Designing a minibinder against a pyridoxamine 5'-phosphate oxidase N-terminal domain-containing protein

A phenylalanine stands out at this site: it sits in a target loop with glycines close by in the sequence, an aromatic side chain on offer to a binder. Around it lie greasy strand residues, a helix and several acidic side chains. The target is a pyridoxamine 5'-phosphate oxidase N-terminal domain-containing protein, and the binder is a 64-residue minibinder whose two helices cover the site. All structures and binding outcomes here are computed, not measured.

Target sequence: MPTQPSATRPTTRPTAELDARYSSAQNPRPGAEDVTVTQWTEALRQLDEAEIFWASTVRPDGRLHVTPVIAAWCQGVLYFSTGPGEQKARNLAHDGHCALTTGRNSLTEGLDLVIEGTAAQVTDPAVLERVIEAHETKYGPHITAPEGTFHGMGDLVRKGDVMVFALAPATAYGFGRDDGVYTHTRWSF
Starting design, the first parent: SRRERRERLKQRQLEKAEEQLRQMLRDIANSGDDDDKDEKVAEARQIYRNMVRFIDRFFQLLGN

A model of the two together, with the target as the first chain:
């Protein structure tokens, strides 16, 4: 019998809007009505597939700080990690606004994603365990064997040697392109 | 220093990965099927290389 999470967990179905100005509707051909939003389920698939995100945080003086992270989506929240005392952790302690972005360096194909919101450190051990499990599931080909799984990230998180941040999404953007069709979707949470 | 602590933590994780490889190789050696052992050993070594690659990248990504 499958085990279900608690029924009290929040839903994460955002409202999607197409930006016709930046979708294939700007092409003078009559195909504008053929372009629809990228479904949030497609964005979730891309979040699961993307191995590296770029985390943008704000320094106390207002300057941007941008560095790569691994990240996992779990139950409506995008979790990422860093070391204690690192610049992104110090930035987030001062101002929780941040974005995680991912995408291919391809002019012609792919779905580029921006997840914007407010990030806060996770300290609840039950949440930390779910985040560890989500990362192990997502990155399994790199850190888990069929048997004898390497659990080093979890050990470090449990001991406080690695901090976990929860990005609660407020707005997301998707910039899709496939076979000459361009789609710009905004999701509101 | 923070650099020294991070290096010690990383080394401990690399040692755990190496121990896991040794366990996989022991399990293969104790199996009763000789025909697949070379392939199973190659697979175990590839899993180990993947773990080391991820450990290296993970510790790099903790920075800044």
């Amino acid at each position: 019998m499958p085990t279900q999470p608690s029924a009290t967990r929040p839903t994460t179905r955002p409202t999607a809007e197409l930006d016709a100005r930046y979708s294939s509707a700007q092409n003078p051909r009559p195909g504008a009505e053929d372009v629809t939003v990228t479904q949030w389920t497609e964005a979730l698939r891309q979040l699961d597939e993307a191995e590296i995100f770029w985390a943008s945080t704000v320094r106390p003086d207002g300057r941007l700080h941008v560095t790569p992270v691994i990240a996992a989506w779990c139950q409506g929240v995008l979790y990422f990690s860093t070391g204690p005392g690192e610049q992104k952790a110090r930035n987030l302690a001062h101002d929780g606004h941040c974005a995680l972005t991912t995408g291919r360096n391809s002019l012609t194909e792919g779905l580029d994603l921006v997840i914007e919101g407010t990030a806060a450190q996770v300290t609840d051990p039950a949440v930390l365990e779910r985040v560890i499990e989500a990362h192990e599931t997502k990155y399994g080909p790199h850190i888990t064997a069929p048997e004898g799984t390497f659990h080093g990230m979890g050990d470090l998180v449990r001991k406080g040697d690695v901090m976990v941040f929860a990005l609660a999404p407020a707005t997301a953007y998707g910039f899709g392109r496939d076979d000459g069709v361009y789609t710009h979707t905004r999701w509101s949470f | 220093s923070r650099r020294e602590r991070r290096e010690r933590l990383k080394q401990r994780q690399l040692e755990k990965a190496e121990e896991q490889l040794r366990q996989m190789l022991r399990d293969i050696a104790n199996s009763g099927d000789d025909d697949d052992k070379d392939e199973k050993v190659a697979e175990a070594r590839q899993i180990y290389r993947n773990m080391v690659r991820f450990i290296d990248r993970f510790f790099q990504l903790l920075g800044n």

The phenylalanine is the target's Phe150. In the starting design, binder residues Gln13 and Ile55 pack against it. Each design below changes two residues of the current parent, so the effects of the two mutations are not separated unless the text says so.

1. Design 1 carries Gln20Arg + Leu62Ser. It is predicted to bind far worse, and the parent stays as it was. In the parent, Leu62, near the end of helix 2, packs on the target's Thr82 and Val162 while its backbone bonds to Thr82 and Gly83. Gln20, on helix 1, only grazes Gly148. The model places neither new side chain reliably. Small, polar serine probably gives up greasy contact with Val162, but arginine may share the blame.

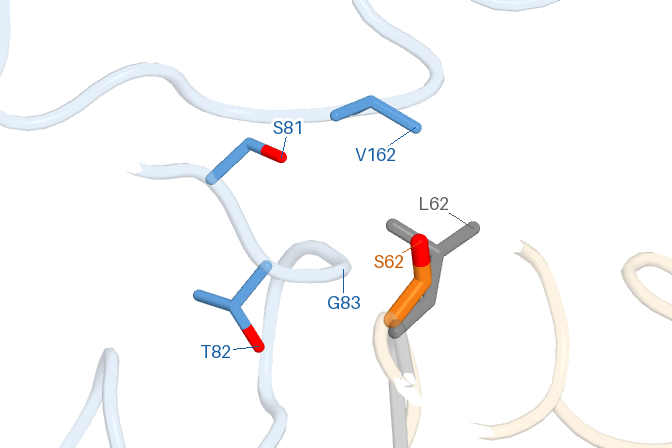
Close-up of Leu62Ser, with the old side chain in gray, the new one in orange and target residues Ser81, Thr82, Gly83 and Val162 in blue. Throughout, dashed lines are the polar contacts of just the one model drawn; the text follows the consensus of the predictions, so the two can differ.

2. Design 2 carries Gln13Glu + Asn50Arg. Predicted affinity stays about level, so neither mutation is kept. On helix 1, Gln13 packs on the target's Phe150; Glu13 rests on Gly152 instead. On helix 2, Asn50 has no steady partner, whereas Arg50 packs on His142 and its side chain hydrogen-bonds to the backbone of Pro141. The new contacts may simply offset the lost one.

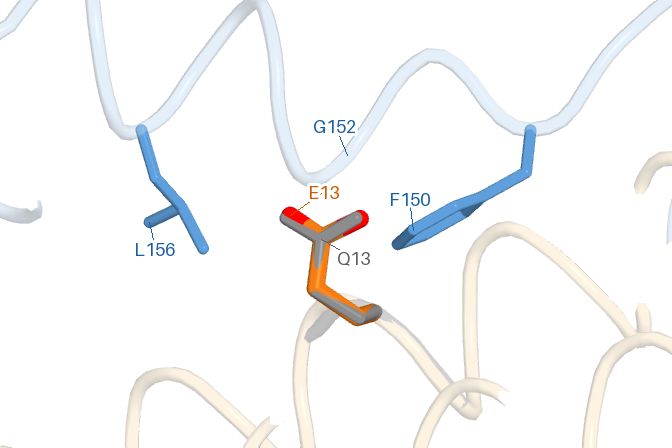
Close-up of Gln13Glu, with target residues Phe150, Gly152 and Leu156.

3. Design 3 carries Arg6Gln + Met24Phe. It is predicted to bind about as well as the parent, which is retained. Arg6, on helix 1, forms a salt bridge with the target's Glu86; Gln6 keeps a hydrogen bond there but has no charge to offer. Residue 24, farther along the same helix, lacks a steady contact both before and after. Holding on to a polar link with Glu86 may be enough to limit the cost.

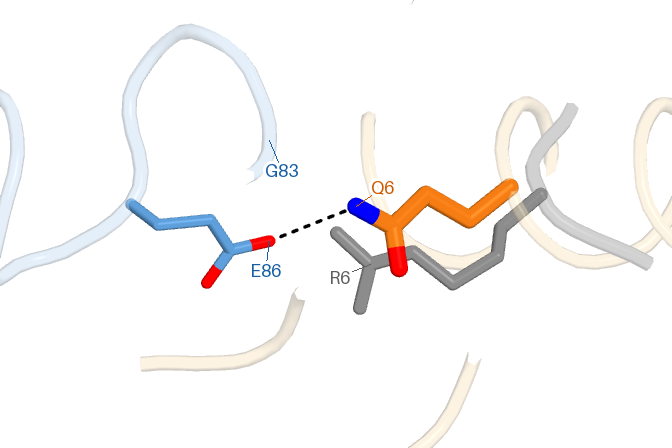
Close-up of Arg6Gln, with target residues Gly83 and Glu86.

4. Design 4 carries Ile47Thr + Leu62Phe. The pair is expected to hurt badly, and the parent stands. Ile47, on helix 2, packs on the target's Ala145, but Thr47 merely brushes Ile143 and Thr144. Phe62 still packs on Gly83 and Val162, yet the backbone bonds that Leu62 makes to Thr82 and Gly83 are gone. Phenylalanine's bulk may not suit this spot, though the smaller, more polar threonine could also contribute.

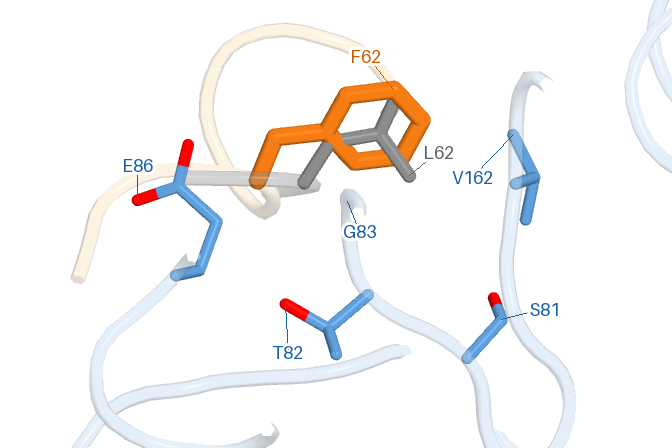
Close-up of Leu62Phe, with target residues Ser81, Thr82, Gly83, Glu86 and Val162.

5. Design 5 carries Leu9Asp + Phe58His. Predicted affinity decreases sharply, and the parent is unchanged. Leu9, on helix 1, packs on the target's Leu156 and Asp161. Phe58, on helix 2, packs on Ile70, Met153 and Val162. No dependable placement emerges for either replacement. Both mutations put a more polar side chain against greasy residues, and Asp9 would also bring negative charge toward Asp161, so either could plausibly do harm.

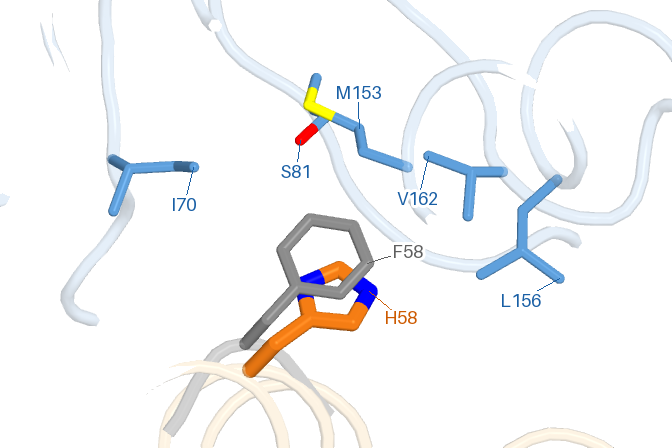
Close-up of Phe58His, the variant laid onto the earlier design's pose, with target residues Ile70, Ser81, Met153, Leu156 and Val162.

6. Design 6 carries Phe59Val + Asn64Glu. It is predicted to bind worse, so the parent continues. Phe59, on helix 2, packs on the target's Leu156, a contact that smaller Val59 does not hold. Asn64, at the chain's end, bonds through its backbone to Glu86, Gln87 and Lys88; Glu64 only skims His65, Thr67 and Lys88. Elsewhere, Arg12 takes over the salt bridge to Asp161 from Arg5. The losses at both mutated positions probably outweigh such gains.

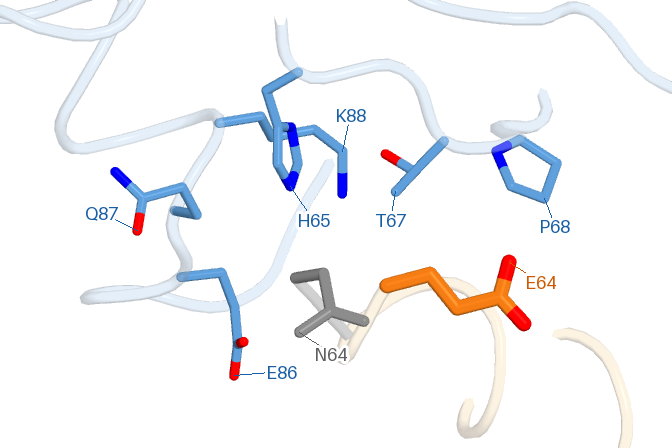
Close-up of Asn64Glu, with target residues His65, Thr67, Pro68, Glu86, Gln87 and Lys88.

7. Design 7 carries Gln20Arg + Phe54Asp. This combination is expected to hurt a great deal, leaving the parent in place. Phe54, on helix 2, packs on the target's Tyr139, His142 and Ile143, while Gln20 touches Gly148 only lightly. The modelled position of the variant is too uncertain to read its contacts. Replacing a large aromatic with a small, charged aspartate likely sacrifices the packing around Ile143, but Arg20 is present as well.

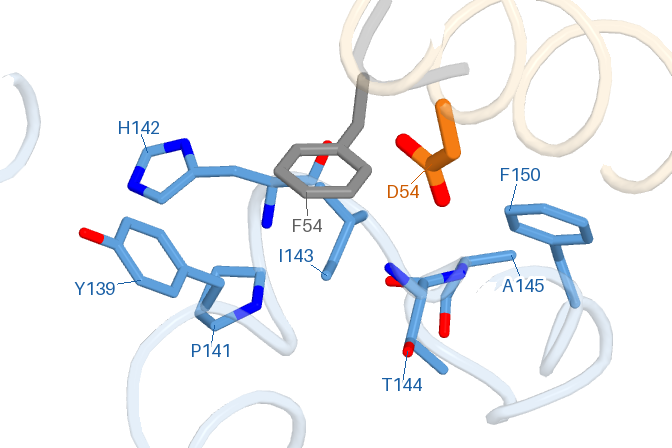
Close-up of Phe54Asp, with target residues Tyr139, Pro141, His142, Ile143, Thr144, Ala145 and Phe150.

8. Design 8 carries Asn50Tyr + Phe54Leu. Predicted affinity falls steeply, and the parent remains. Asn50 has no steady target contact to lose, whereas Phe54 packs on the target's Tyr139, His142 and Ile143. Again the model offers no reliable placement for the new side chains. Leucine lacks phenylalanine's aromatic ring, and Tyr50 adds bulk nearby on the same helix; which matters more cannot be told from this pair.

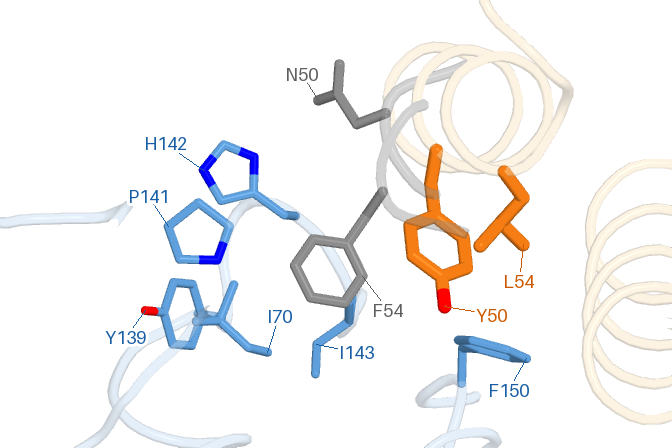
Close-up of Phe54Leu and Asn50Tyr, the variant laid onto the earlier design's pose, with target residues Ile70, Tyr139, Pro141, His142, Ile143 and Phe150.

9. Design 9 carries Gln13Phe + Phe54Leu. It is predicted to bind worse than the parent, which carries on. Phe13 gains ground, packing on the target's Phe150, Gly152 and Leu156, where Gln13 has only Phe150. Leu54 still packs on His142 and Ile143 but loses Tyr139. The extra contacts at position 13 do not rescue the design, perhaps because leucine fills less of the space at position 54.

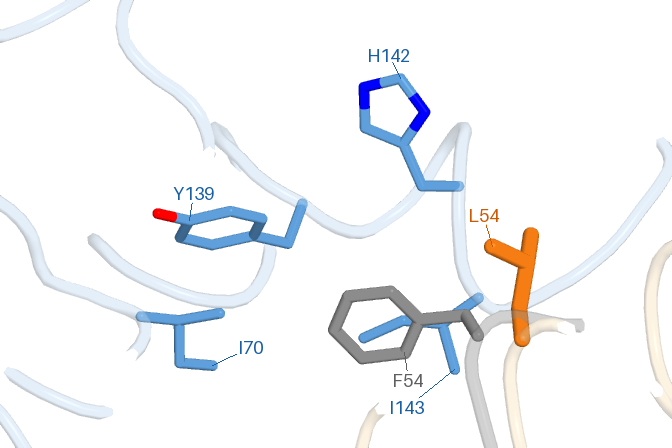
Close-up of Phe54Leu, with target residues Ile70, Tyr139, His142 and Ile143.

10. Design 10 carries Leu9Ala + Asn64Leu. The two together are expected to hurt, and neither enters the parent. Ala9 still packs on the target's Leu156 but no longer on Asp161, which Arg5 now packs against. At the chain's end, Leu64 bonds through its backbone to Thr82 and Lys88, giving up Glu86 and Gln87. Alanine's smaller side chain probably weakens the helix 1 contact, while the altered backbone bonding may add to the loss.

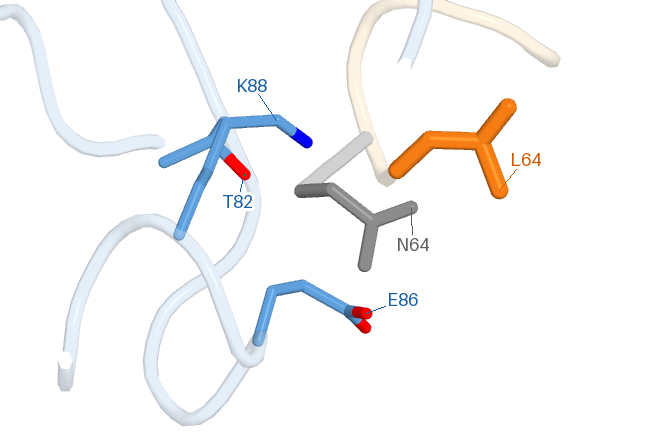
Close-up of Asn64Leu, the old binder laid onto the new pose, with target residues Thr82, Glu86 and Lys88.

11. Design 11 carries Gln13Asn + Arg57Lys. Predicted affinity decreases by a large margin, and the parent holds. Asn13 swaps packing on the target's Phe150 for a side-chain hydrogen bond to the backbone of Gly152. Arg57, on helix 2, just reaches Ile52; Lys57 has no steady contact. Asparagine is shorter than glutamine and may cover less of the loop, but these modest changes do not fully explain so large a drop.

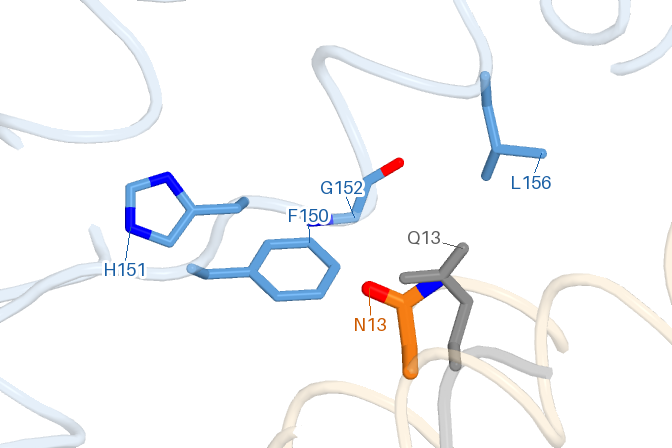
Close-up of Gln13Asn, with target residues Phe150, His151, Gly152 and Leu156.

12. Design 12 carries Lys16Asn + Ile47Trp. Its predicted affinity is about the same, so the parent is not replaced. Lys16, on helix 1, lightly touches the target's Asp155, and Asn16 loses even that. Trp47 packs on Ala145, just as Ile47 does. Met24 now meets Glu147 and Met51 meets Ile143. Tryptophan's extra size appears to win no additional steady partner of its own, which may be why little changes.

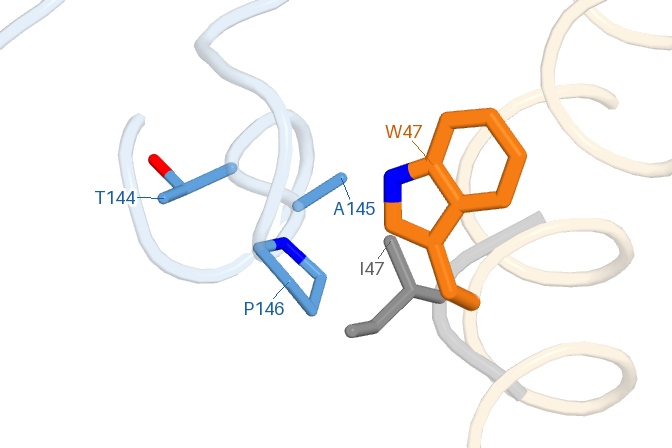
Close-up of Ile47Trp, with target residues Thr144, Ala145 and Pro146.

13. Design 13 carries Met51Leu + Asn64Asp. It is predicted to bind better and becomes the new parent, with both mutations carried forward. Met51, on helix 2, only grazes the target's His142 and Ile143; Leu51 packs on Phe150. Asp64 preserves the backbone bonds to Glu86, Gln87 and Lys88, although its negative charge lies near that of Glu86. The firmer greasy contact at Phe150 is a likely source of the gain, but the pair does not isolate it.

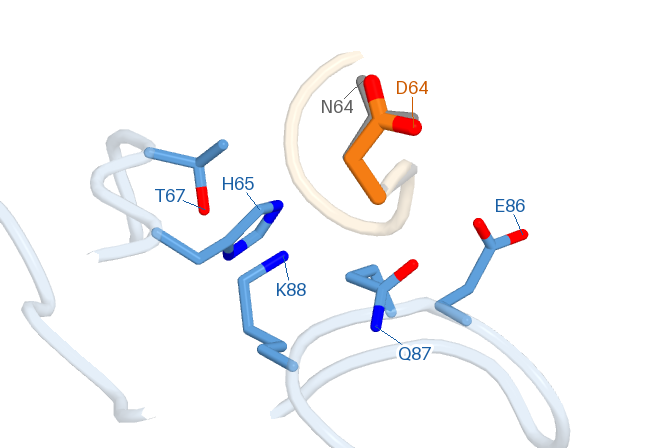
Close-up of Asn64Asp, with target residues His65, Thr67, Glu86, Gln87 and Lys88.

14. Design 14 carries Arg2Leu + Gly63Val. It is expected to hurt, so the parent keeps Arg2 and Gly63. Arg2, near the start of helix 1, packs on the target's Gly85 despite lying near the like-charged Arg90; Leu2 barely meets Pro84. Gly63, in the closing loop, bonds through its backbone to Lys88, while Val63 packs on Glu86 without that bond. Valine's added bulk may disturb the loop, though the change at position 2 could matter too.

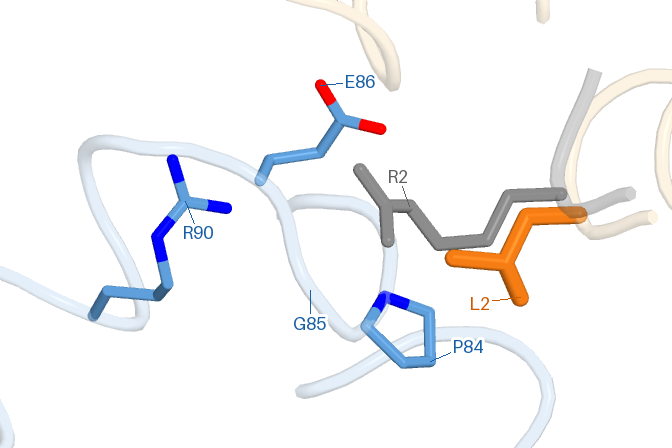
Close-up of Arg2Leu, with target residues Pro84, Gly85, Glu86 and Arg90.

15. Design 15 carries Lys40Arg + Ile47Phe. Predicted affinity increases, and both mutations pass into the new parent. Residue 40, early in helix 2, has no steady target contact in either form. Phe47 packs on the target's Ile143, Thr144 and Ala145, where Ile47 has only Ala145. Gln13 also shifts from Phe150 to Gly152 and Leu156, adding a side-chain hydrogen bond to the backbone of Gly152. The broader greasy contact of Phe47 is the more likely contributor.

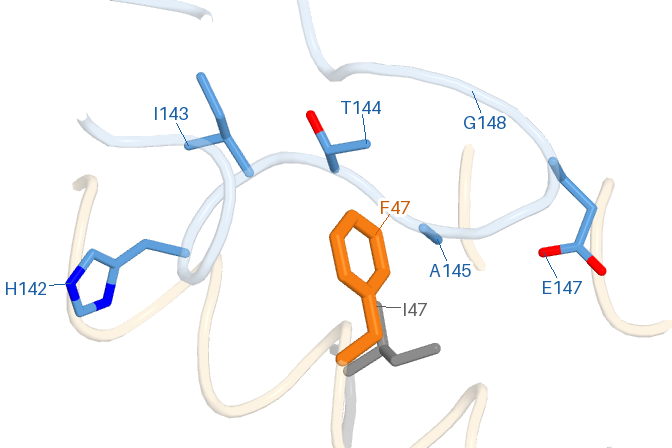
Close-up of Ile47Phe, with target residues His142, Ile143, Thr144, Ala145, Glu147 and Gly148.

16. Design 16 carries Phe47Tyr + Asp64Asn. It is predicted to bind far worse, and the parent is kept. Tyr47 packs on the target's Ile143, Ala145 and Gly148 but leaves Thr144. Asn64 retains all the backbone bonds and removes the like charge near Glu86. Meanwhile Gln13 loses its contacts with Gly152. Tyrosine's added polar group may fit poorly among these neighbors, yet the contacts do not account for the size of the fall.

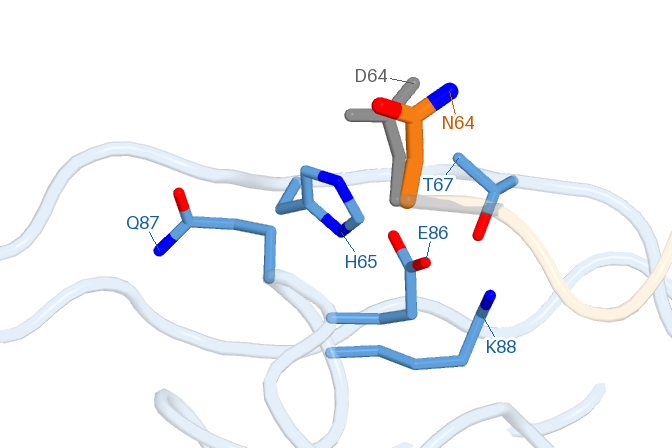
Close-up of Asp64Asn, with target residues His65, Thr67, Glu86, Gln87 and Lys88.

17. Design 17 carries Arg2Tyr + Gln20Glu. The pair is expected to hurt severely, and the parent survives unchanged. Arg2 lies near the target's Arg90, whereas Tyr2 packs on Pro84. Gln20 packs on Phe150 in this parent, but Glu20 has no steady contact. Gln13 also loses its bond to Gly152, and Phe54 loses Met153. Glutamate's charge is probably a poor match for aromatic Phe150, though Tyr2 remains a possible cause.

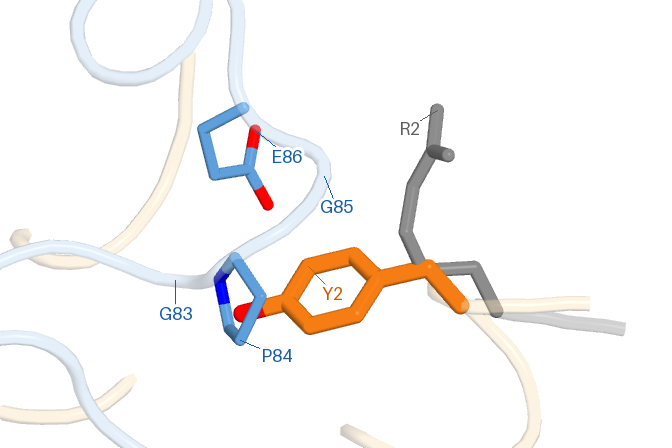
Close-up of Arg2Tyr, with target residues Gly83, Pro84, Gly85 and Glu86.

The overall best is design 15, predicted to bind far better than the starting design. It combines Lys40Arg, Ile47Phe, Met51Leu and Asn64Asp.

Final sequence: SRRERRERLKQRQLEKAEEQLRQMLRDIANSGDDDDKDERVAEARQFYRNLVRFIDRFFQLLGD

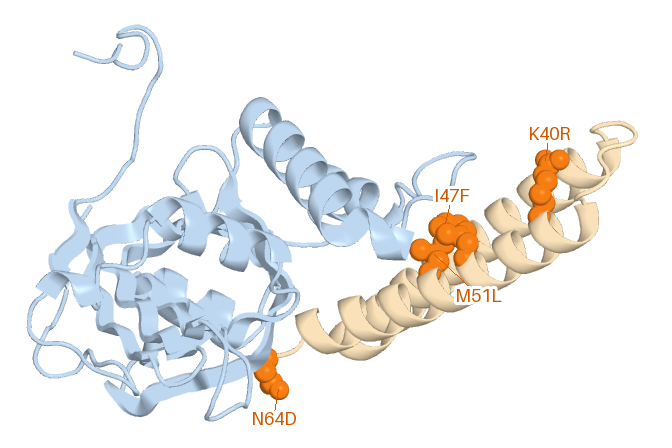
The whole final complex, with the target in pale blue, the binder in pale orange and the side chains that differ from the start as orange spheres.

For this target, the predictions favor a greasy face on helix 2. Phe54, Phe58 and Phe59 cover the target's Ile143, Met153 and Leu156 regions, and every replacement tried there accompanies a loss. Leu62 suits the Thr82 and Val162 edge: both serine and phenylalanine coincide with large drops. Phe47 and Leu51 appear in the gains, although each arrives with a partner. At position 47, tryptophan is about neutral alongside Lys16Asn, while threonine and tyrosine appear in much weaker pairs.

On helix 1, leucine is favored at position 9, Arg5 pairs with Asp161, and a polar residue at position 6 can serve Glu86. Position 13 favors glutamine, with glutamate apparently tolerated; position 20 favors uncharged glutamine. At the chain's end, Gly63 and a small polar residue at 64 keep the backbone bonds to Glu86, Gln87 and Lys88, with aspartate present in the best design. The predictions advise against charge or lost bulk in the greasy patches, and against bulkier residues at the chain's end. Because the mutations came in pairs, these remain preferences rather than proven rules for single positions.